The target was the DprA winged helix domain-containing protein from Spirochaetales bacterium.

Target sequence: MELSGTSFPLGSKEARQAVRLVKILKGAKLTTGALGLALECDEATLLPQLIDLELNGVVEYKKGEGWQLRQELSC

Starting binder sequence: SRERRLGRRWMKLLEKIVALLEKASEENLEEIQREVLKIARKIRGEVAALAGGDKRKQRIVKLFELVERRVEQDIKIAIALAKKAYNNIKAVFV

Computed backbone of the complex, before any changes:
Amino acid sequence: MELSGTSFPLGSKEARQAVRLVKILKGAKLTTGALGLALECDEATLLPQLIDLELNGVVEYKKGEGWQLRQELSC
Amino acid sequence: SRERRLGRRWMKLLEKIVALLEKASEENLEEIQREVLKIARKIRGEVAALAGGDKRKQRIVKLFELVERRVEQDIKIAIALAKKAYNNIKAVFV
Repeated sequence: MELSGTSFPLGSKEARQAVRLVKILKGAKLTTGALGLALECDEATLLPQLIDLELNGVVEYKKGEGWQLRQELSC
Repeated sequence: SRERRLGRRWMKLLEKIVALLEKASEENLEEIQREVLKIARKIRGEVAALAGGDKRKQRIVKLFELVERRVEQDIKIAIALAKKAYNNIKAVFV
């Protein structure tokens, strides 16, 4: 709920994976492949989840660096 | 209905986008990117014209914005985005 926003039931596998994704990305930028290794999950499974998080404003992708948490507008 | 017919046409165009991206190689990359961008921009404009305040339609517009950005950054991500757009159009319009 808090991390994925709206796409997954609370307590589901997908919601737990969303929480793990956010935790790993705190202070880090990781490629889809690196996330797959860290989560022991293939890229084909991760990409739809990352896209949902991106659409919900939680993560963003940067060319050459990978995925990172979307930073708040106020610096 | 008109929206259902448009949705089916957009789904066919997305199948073409996915097929084009799956055939990408060093030899044809620029041509594929240009063709995918042309199609994606057209669909995005047509969906945006119908979206109004509909959150589900606005999400589809965002998906096409992401396809357009990712086709030059990561073909695998662009394919995943196009497939997600396909399923969202089917759910919302068809």

Every structure and every outcome described here was computed, not measured, so all statements about binding are predictions.

### Trial 1: R70→F + I77→L

The starting design served as the first template. In it, R70 on binder helix 3 formed a salt bridge with target E54 and packed against target Y61, while I77 on helix 4 packed against target Y61 and W67. With R70→F + I77→L engineered into the binder, the target was predicted to find it a far looser partner, and the template was kept. Neither new side chain was placed reliably in the model, so no new contacts can be described. Loss of the positive charge facing E54 may have contributed, but the two mutations were not separated.

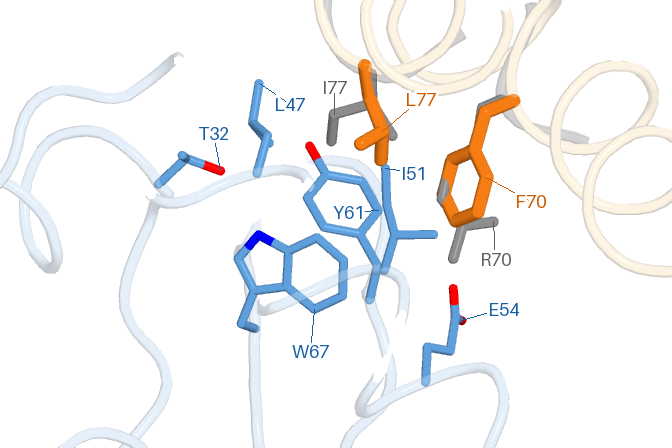
Close-up of R70→F and I77→L, with the old side chains in gray, the new ones in orange and target residues T32, L47, I51, E54, Y61 and W67 in blue. In every panel, a dashed line is a polar contact in that particular model; the discussion ignores those that don't recur across predictions.

### Trial 2: S25→T

S25 lay in a binder loop and had no lasting contact with the target. Predicted binding affinity following S25→T was essentially unchanged, and the mutation was not carried forward. T25 had no lasting target contact either. Serine and threonine are both small and carry a hydroxyl, so a muted effect away from the interface is unsurprising.

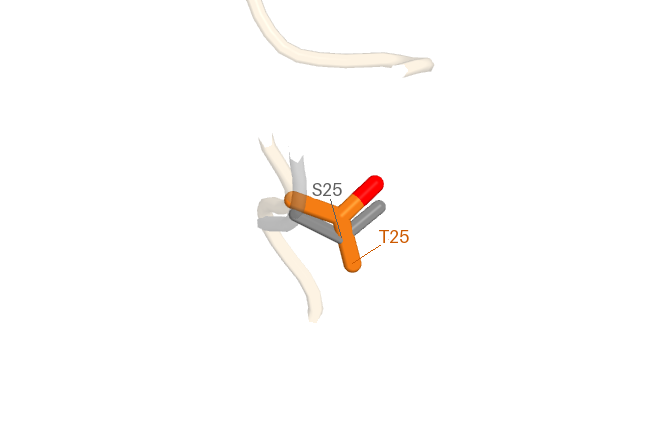
Close-up of S25→T, where no target residue is near enough to be drawn.

### Trial 3: K55→P + V67→F

Both residues belonged to helix 3, K55 near its start and V67 further along, and neither had a lasting contact with the target. The K55→P + V67→F variant probably bound the target better, according to the prediction, and it became the new template. P55 and F67 still made no lasting target contact. Elsewhere, K84 gained packing against target P48, while D74 lost its hydrogen bond to target Y61. These mixed changes do not explain the gain, and neither mutation can be credited alone.

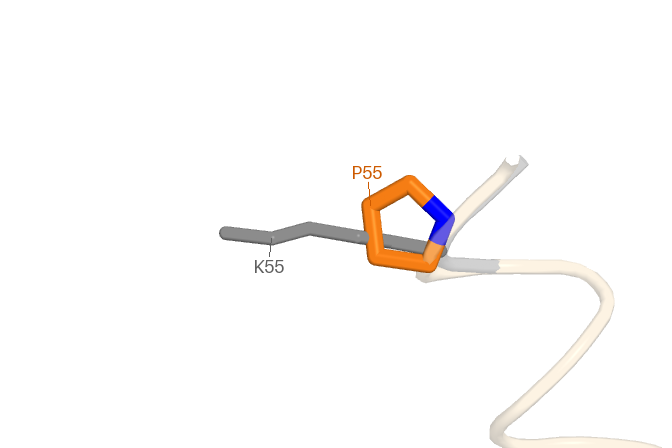
Close-up of K55→P, where no target residue is near enough to be drawn.

### Trial 4: I77→F

In the new template, I77 on helix 4 packed against target L47 and Y61. Carrying I77→F, the binder was predicted to attach to the target much less firmly, and the template stood. The position of F77 could not be modelled with confidence. The likely problem was size: a phenylalanine ring is bulkier than isoleucine and may not have fitted the same space.

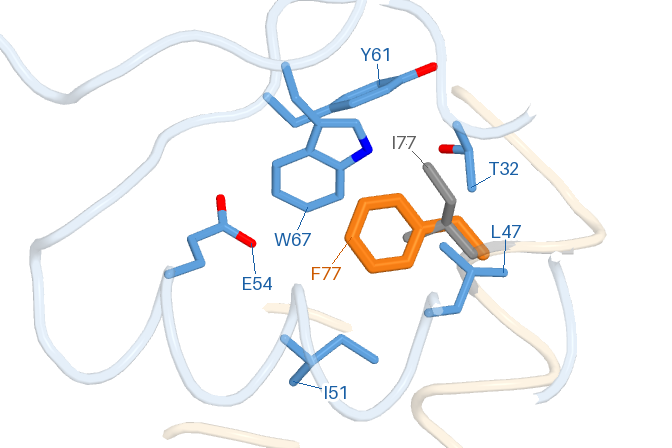
Close-up of I77→F with target residues T32, L47, I51, E54, Y61 and W67.

### Trial 5: R59→K + I77→L

R59 on helix 3 made a salt bridge with target D52, a hydrogen bond to target N56 and packing against target L55. I77 again packed against target L47 and Y61. With R59→K + I77→L in place, the target was predicted to find the binder a looser partner, so neither mutation was retained. K59 kept only the packing against L55. L77 reached target L47, I51, Y61 and W67, and D74 regained its hydrogen bond to Y61, but K84 lost P48. The missing polar contacts at position 59 may have outweighed the added packing, although the pair leaves this open.

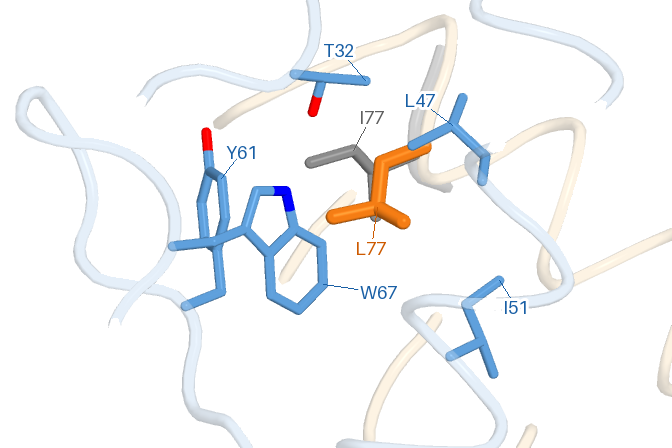
Close-up of I77→L with target residues T32, L47, I51, Y61 and W67.

### Trial 6: L6→E + L81→A

L6 on helix 1 had no lasting target contact, whereas L81 on helix 4 packed against target I51. Predicted binding affinity following L6→E + L81→A turned out far higher, and both mutations entered the template. E6 remained without a lasting target contact, and A81 only grazed I51. D74 regained its hydrogen bond to target Y61 and I77 added packing against target W67, while K62 lost target L55 and K84 lost target P48. The smaller side chain at position 81 may have let neighboring residues settle better, but the contribution of L6→E is unknown.

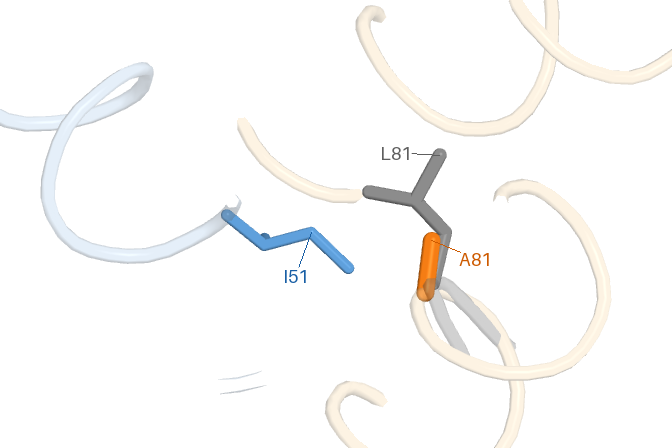
Close-up of L81→A with target residue I51.

### Trial 7: L66→Y + R70→K

Both residues sat on helix 3. L66 packed against target E54 and L55; R70 combined a salt bridge to E54 with packing against target Y61. The L66→Y + R70→K variant probably bound the target about equally well, by prediction, and the template was left unchanged. Y66 kept both contacts and added packing against target I51 and a hydrogen bond to E54. K70 kept the salt bridge but lost Y61. The backbone of E72 gained a hydrogen bond to target K63, while L63 lost L55. Gains and losses may simply have offset each other.

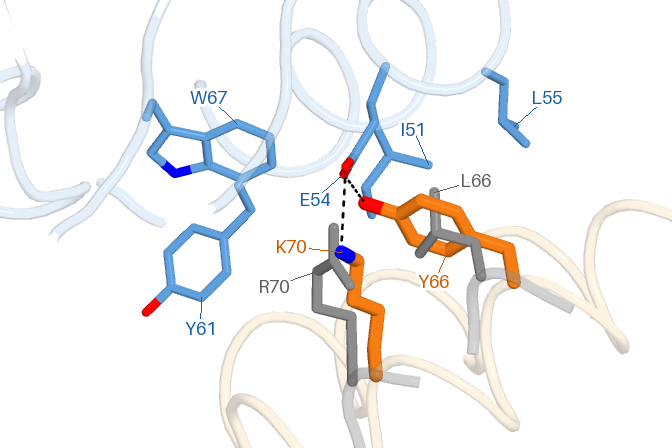
Close-up of L66→Y and R70→K with target residues I51, E54, L55, Y61 and W67.

### Trial 8: I77→L

This time the mutation was tested alone. I77 in the current template packed against target I51, Y61 and W67. Carrying I77→L, the binder was predicted to attach to the target much less firmly, and isoleucine stayed. L77 still packed against Y61 and W67, exchanging I51 for L47, and L66 gained I51. The contact list does not account for so large a loss. Since the two side chains are equally greasy and similar in size, the branching of isoleucine may have mattered.

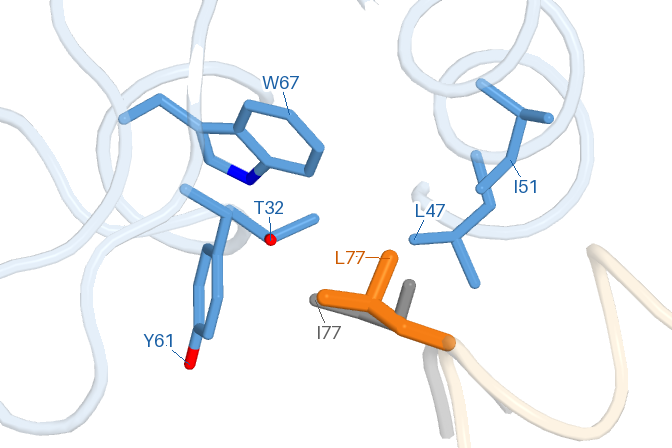
Close-up of I77→L with target residues T32, L47, I51, Y61 and W67.

### Trial 9: L66→A

L66 on helix 3 packed against target E54 and L55. With L66→A engineered into the binder, the target was predicted to find it a looser partner, and the template persisted. A66 had no lasting target contact, and new packing of K84 against target P48 did not make up for this. Alanine was probably too short to cover the surface that leucine had covered.

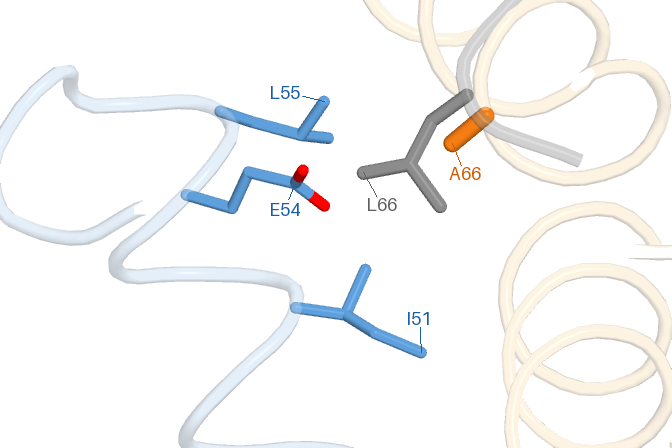
Close-up of L66→A with target residues I51, E54 and L55.

### Trial 10: R59→F + A81→L

R59 on helix 3 held target D52 by a salt bridge and N56 by a hydrogen bond, and packed against target L55. A81 on helix 4 only grazed target I51. Predicted binding affinity following R59→F + A81→L was far lower, so the template was not updated. F59 retained the L55 packing but neither polar contact. L81 packed against I51, and L63 lost L55. Phenylalanine cannot replace the charge of arginine, a probable part of the loss, though the share due to A81→L is unresolved.

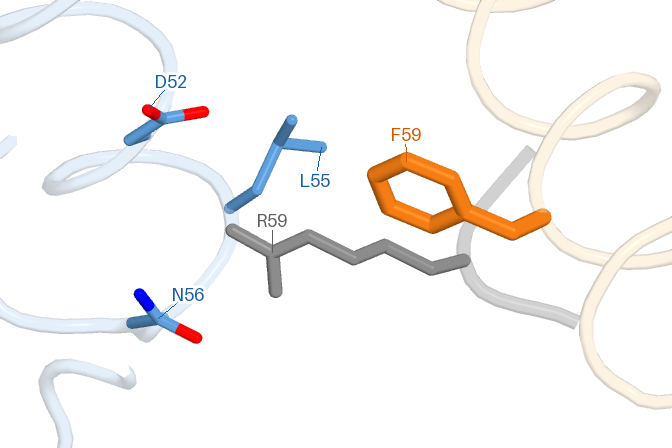
Close-up of R59→F with target residues D52, L55 and N56.

### Trial 11: L66→F + Q73→R

L66 packed against target E54 and L55, and Q73, near the end of helix 3, packed against target K63. The L66→F + Q73→R variant probably bound the target far worse, as modelled, and was set aside. F66 kept its contacts and added target I51, but R73 made only slight contact with K63. R70 lost target Y61 and I77 lost target W67. Placing a positive arginine beside the positive K63 was likely unfavorable, although the ring at position 66 could also have contributed.

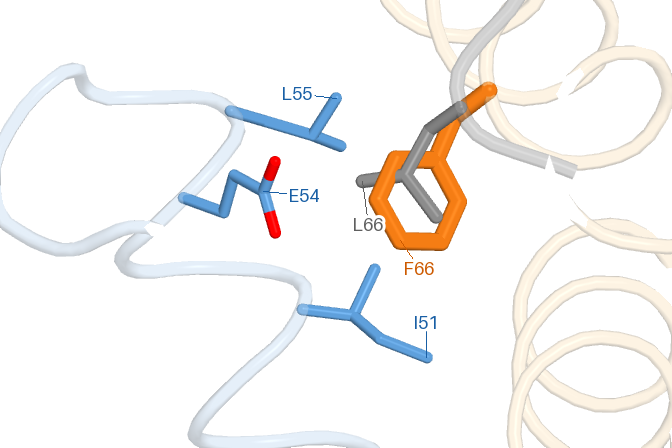
Close-up of L66→F with target residues I51, E54 and L55.

### Trial 12: K76→Y + K84→I

Both lysines were on helix 4. K76 formed a salt bridge with target E43; K84 formed one with target D52 and packed against target I51 and D52. Carrying K76→Y + K84→I, the binder was predicted to attach to the target less firmly, and both lysines remained. Y76 only brushed target L47, and I84 packed against target P48 and I51. The variant gave up two charge pairings, which probably cost more than the added packing returned.

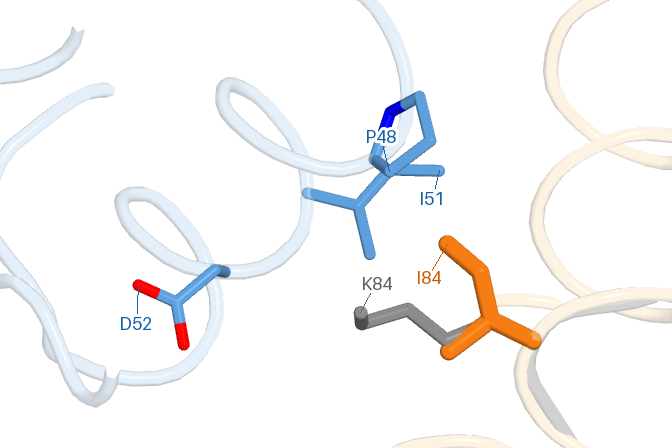
Close-up of K84→I with target residues P48, I51 and D52.

### Trial 13: Q73→L + D74→T

Q73 packed against target K63, while D74, in the loop after helix 3, packed against target Y61 and hydrogen-bonded to it. With Q73→L + D74→T introduced, the target was predicted to find the binder a far looser partner, and the template carried on as before. Neither new side chain had a dependable modelled position. Losing the polar character of Q73 and the charge of D74 may have hurt, but the individual effects are unknown.

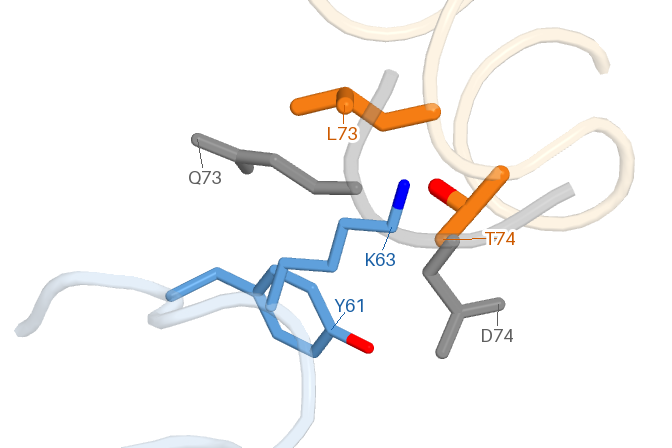
Close-up of Q73→L and D74→T with target residues Y61 and K63.

### Trial 14: L66→V + A80→G

L66 on helix 3 packed against target E54 and L55, and A80 on helix 4 packed against target L47. Predicted binding affinity following L66→V + A80→G was far lower, and neither mutation was adopted. V66 made only marginal contact with E54 and L55, G80 just touched target I51, and K84 lost its packing against I51. Both replacements were smaller, so reduced coverage of the target is the likely common cause.

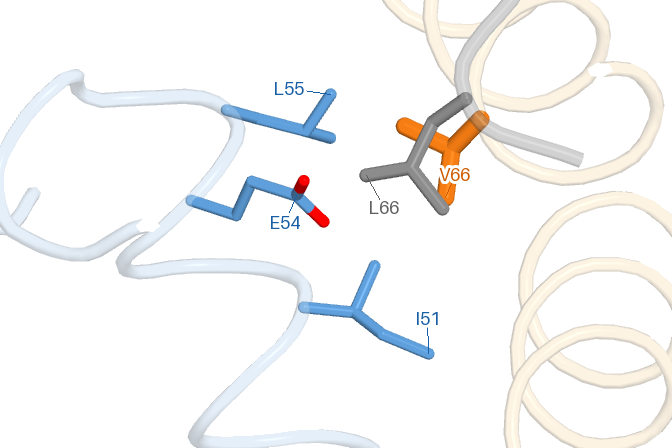
Close-up of L66→V with target residues I51, E54 and L55.

### Trial 15: D74→V + K84→Y

D74 hydrogen-bonded to target Y61 and packed against it; K84 paired with target D52 and packed against D52 and I51. The D74→V + K84→Y variant probably bound the target far worse, the prediction indicated, and the template held. V74 still packed against Y61 but had no hydrogen bond. Y84 packed against target I51 and L55 and made a hydrogen bond to D52 in place of the salt bridge. Loss of polar and charged interactions may explain part of the decline.

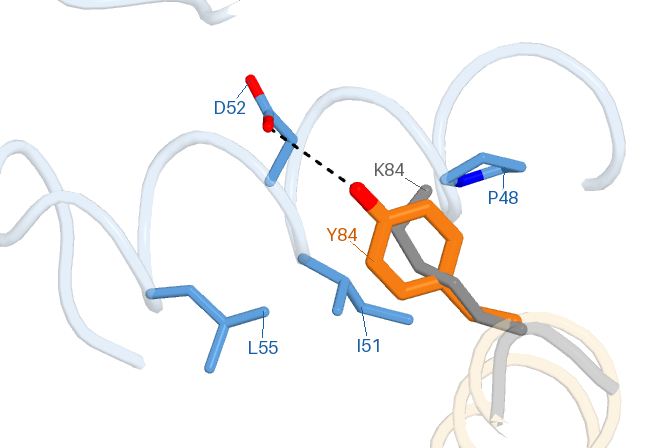
Close-up of K84→Y with target residues P48, I51, D52 and L55.

### Trial 16: R70→Y

R70 on helix 3 made a salt bridge with target E54 and packed against target Y61. Carrying R70→Y, the binder was predicted to attach to the target more firmly, and the mutation joined the template. Y70 packed against target I51 and E54 and hydrogen-bonded to E54, while Q73 gained packing against Y61. Tyrosine probably suited the site because it joins a broad aromatic surface to a polar hydroxyl.

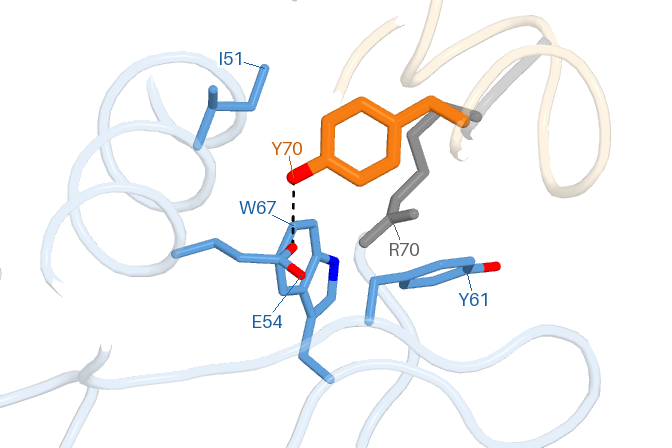
Close-up of R70→Y with target residues I51, E54, Y61 and W67.

### Trial 17: L63→N + K84→R

L63 on helix 3 packed against target L55, and K84 on helix 4 packed against target I51 and paired with target D52. With L63→N + K84→R in the binder, the target was predicted to find it a looser partner, and the template was not replaced. N63 still packed against L55. R84 kept the salt bridge but packed against target P48 instead of I51. Polar asparagine may suit greasy L55 less well than leucine, though the pair does not isolate this.

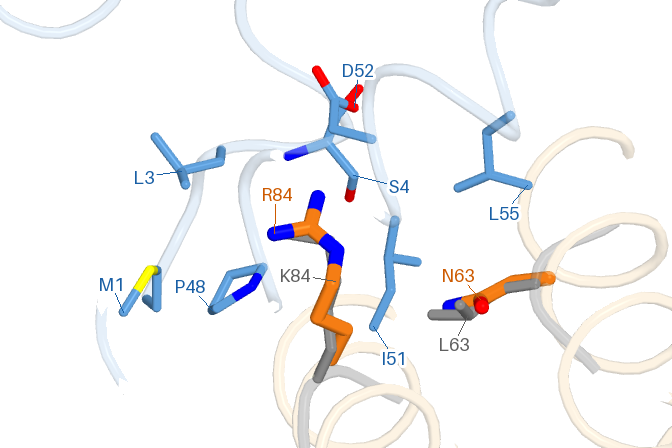
Close-up of L63→N and K84→R with target residues M1, L3, S4, P48, I51, D52 and L55.

### Final design

The best design overall was the R70→Y variant, which also carried K55→P, V67→F, L6→E and L81→A. It was predicted to bind far better than the starting design.

Final binder sequence: SRERREGRRWMKLLEKIVALLEKASEENLEEIQREVLKIARKIRGEVAALAGGDPRKQRIVKLFELFERYVEQDIKIAIAAAKKAYNNIKAVFV

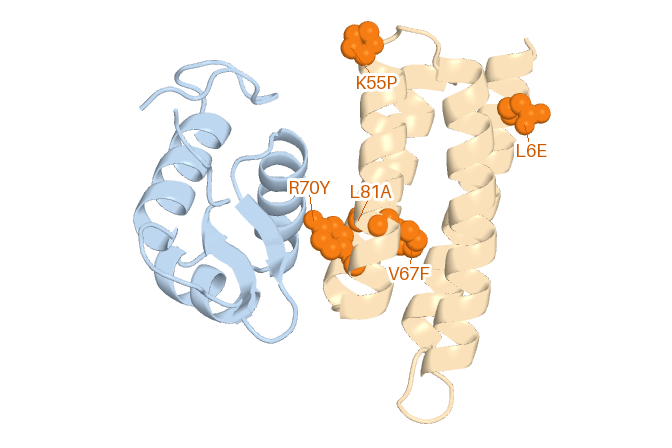
The whole final complex, with the target in pale blue, the binder in pale orange and the side chains that differ from the start shown as orange spheres.

### What this target wants from a binder

The predictions favor a binder that combines greasy packing with well-placed charge. Isoleucine at position 77, against target Y61 and W67, was the clearest requirement: leucine and phenylalanine each did much worse alone. Position 66 favored a side chain large enough to cover target E54 and L55. Alanine was worse alone, valine and phenylalanine failed in pairs, and tyrosine was tolerated alongside R70→K.

At position 70, tyrosine, which packs and hydrogen-bonds at target E54, was favored over arginine. Arginine at 59 and lysine at 84 both pair with target D52, and lysine at 76 pairs with target E43. Every variant that replaced one of these was predicted to be worse, but always with a second mutation present. The same doubt applies to keeping Q73 near target K63 and D74 at target Y61.

Small residues appear to suit positions 80 and 81, with alanine favored at both, again on paired evidence only. The mutations at positions 6, 55 and 67 came with gains but touched nothing on the target, so they offer no contact rule. The predictions advise against trading charge pairs for greasy packing, and against assuming that more contacts mean stronger binding.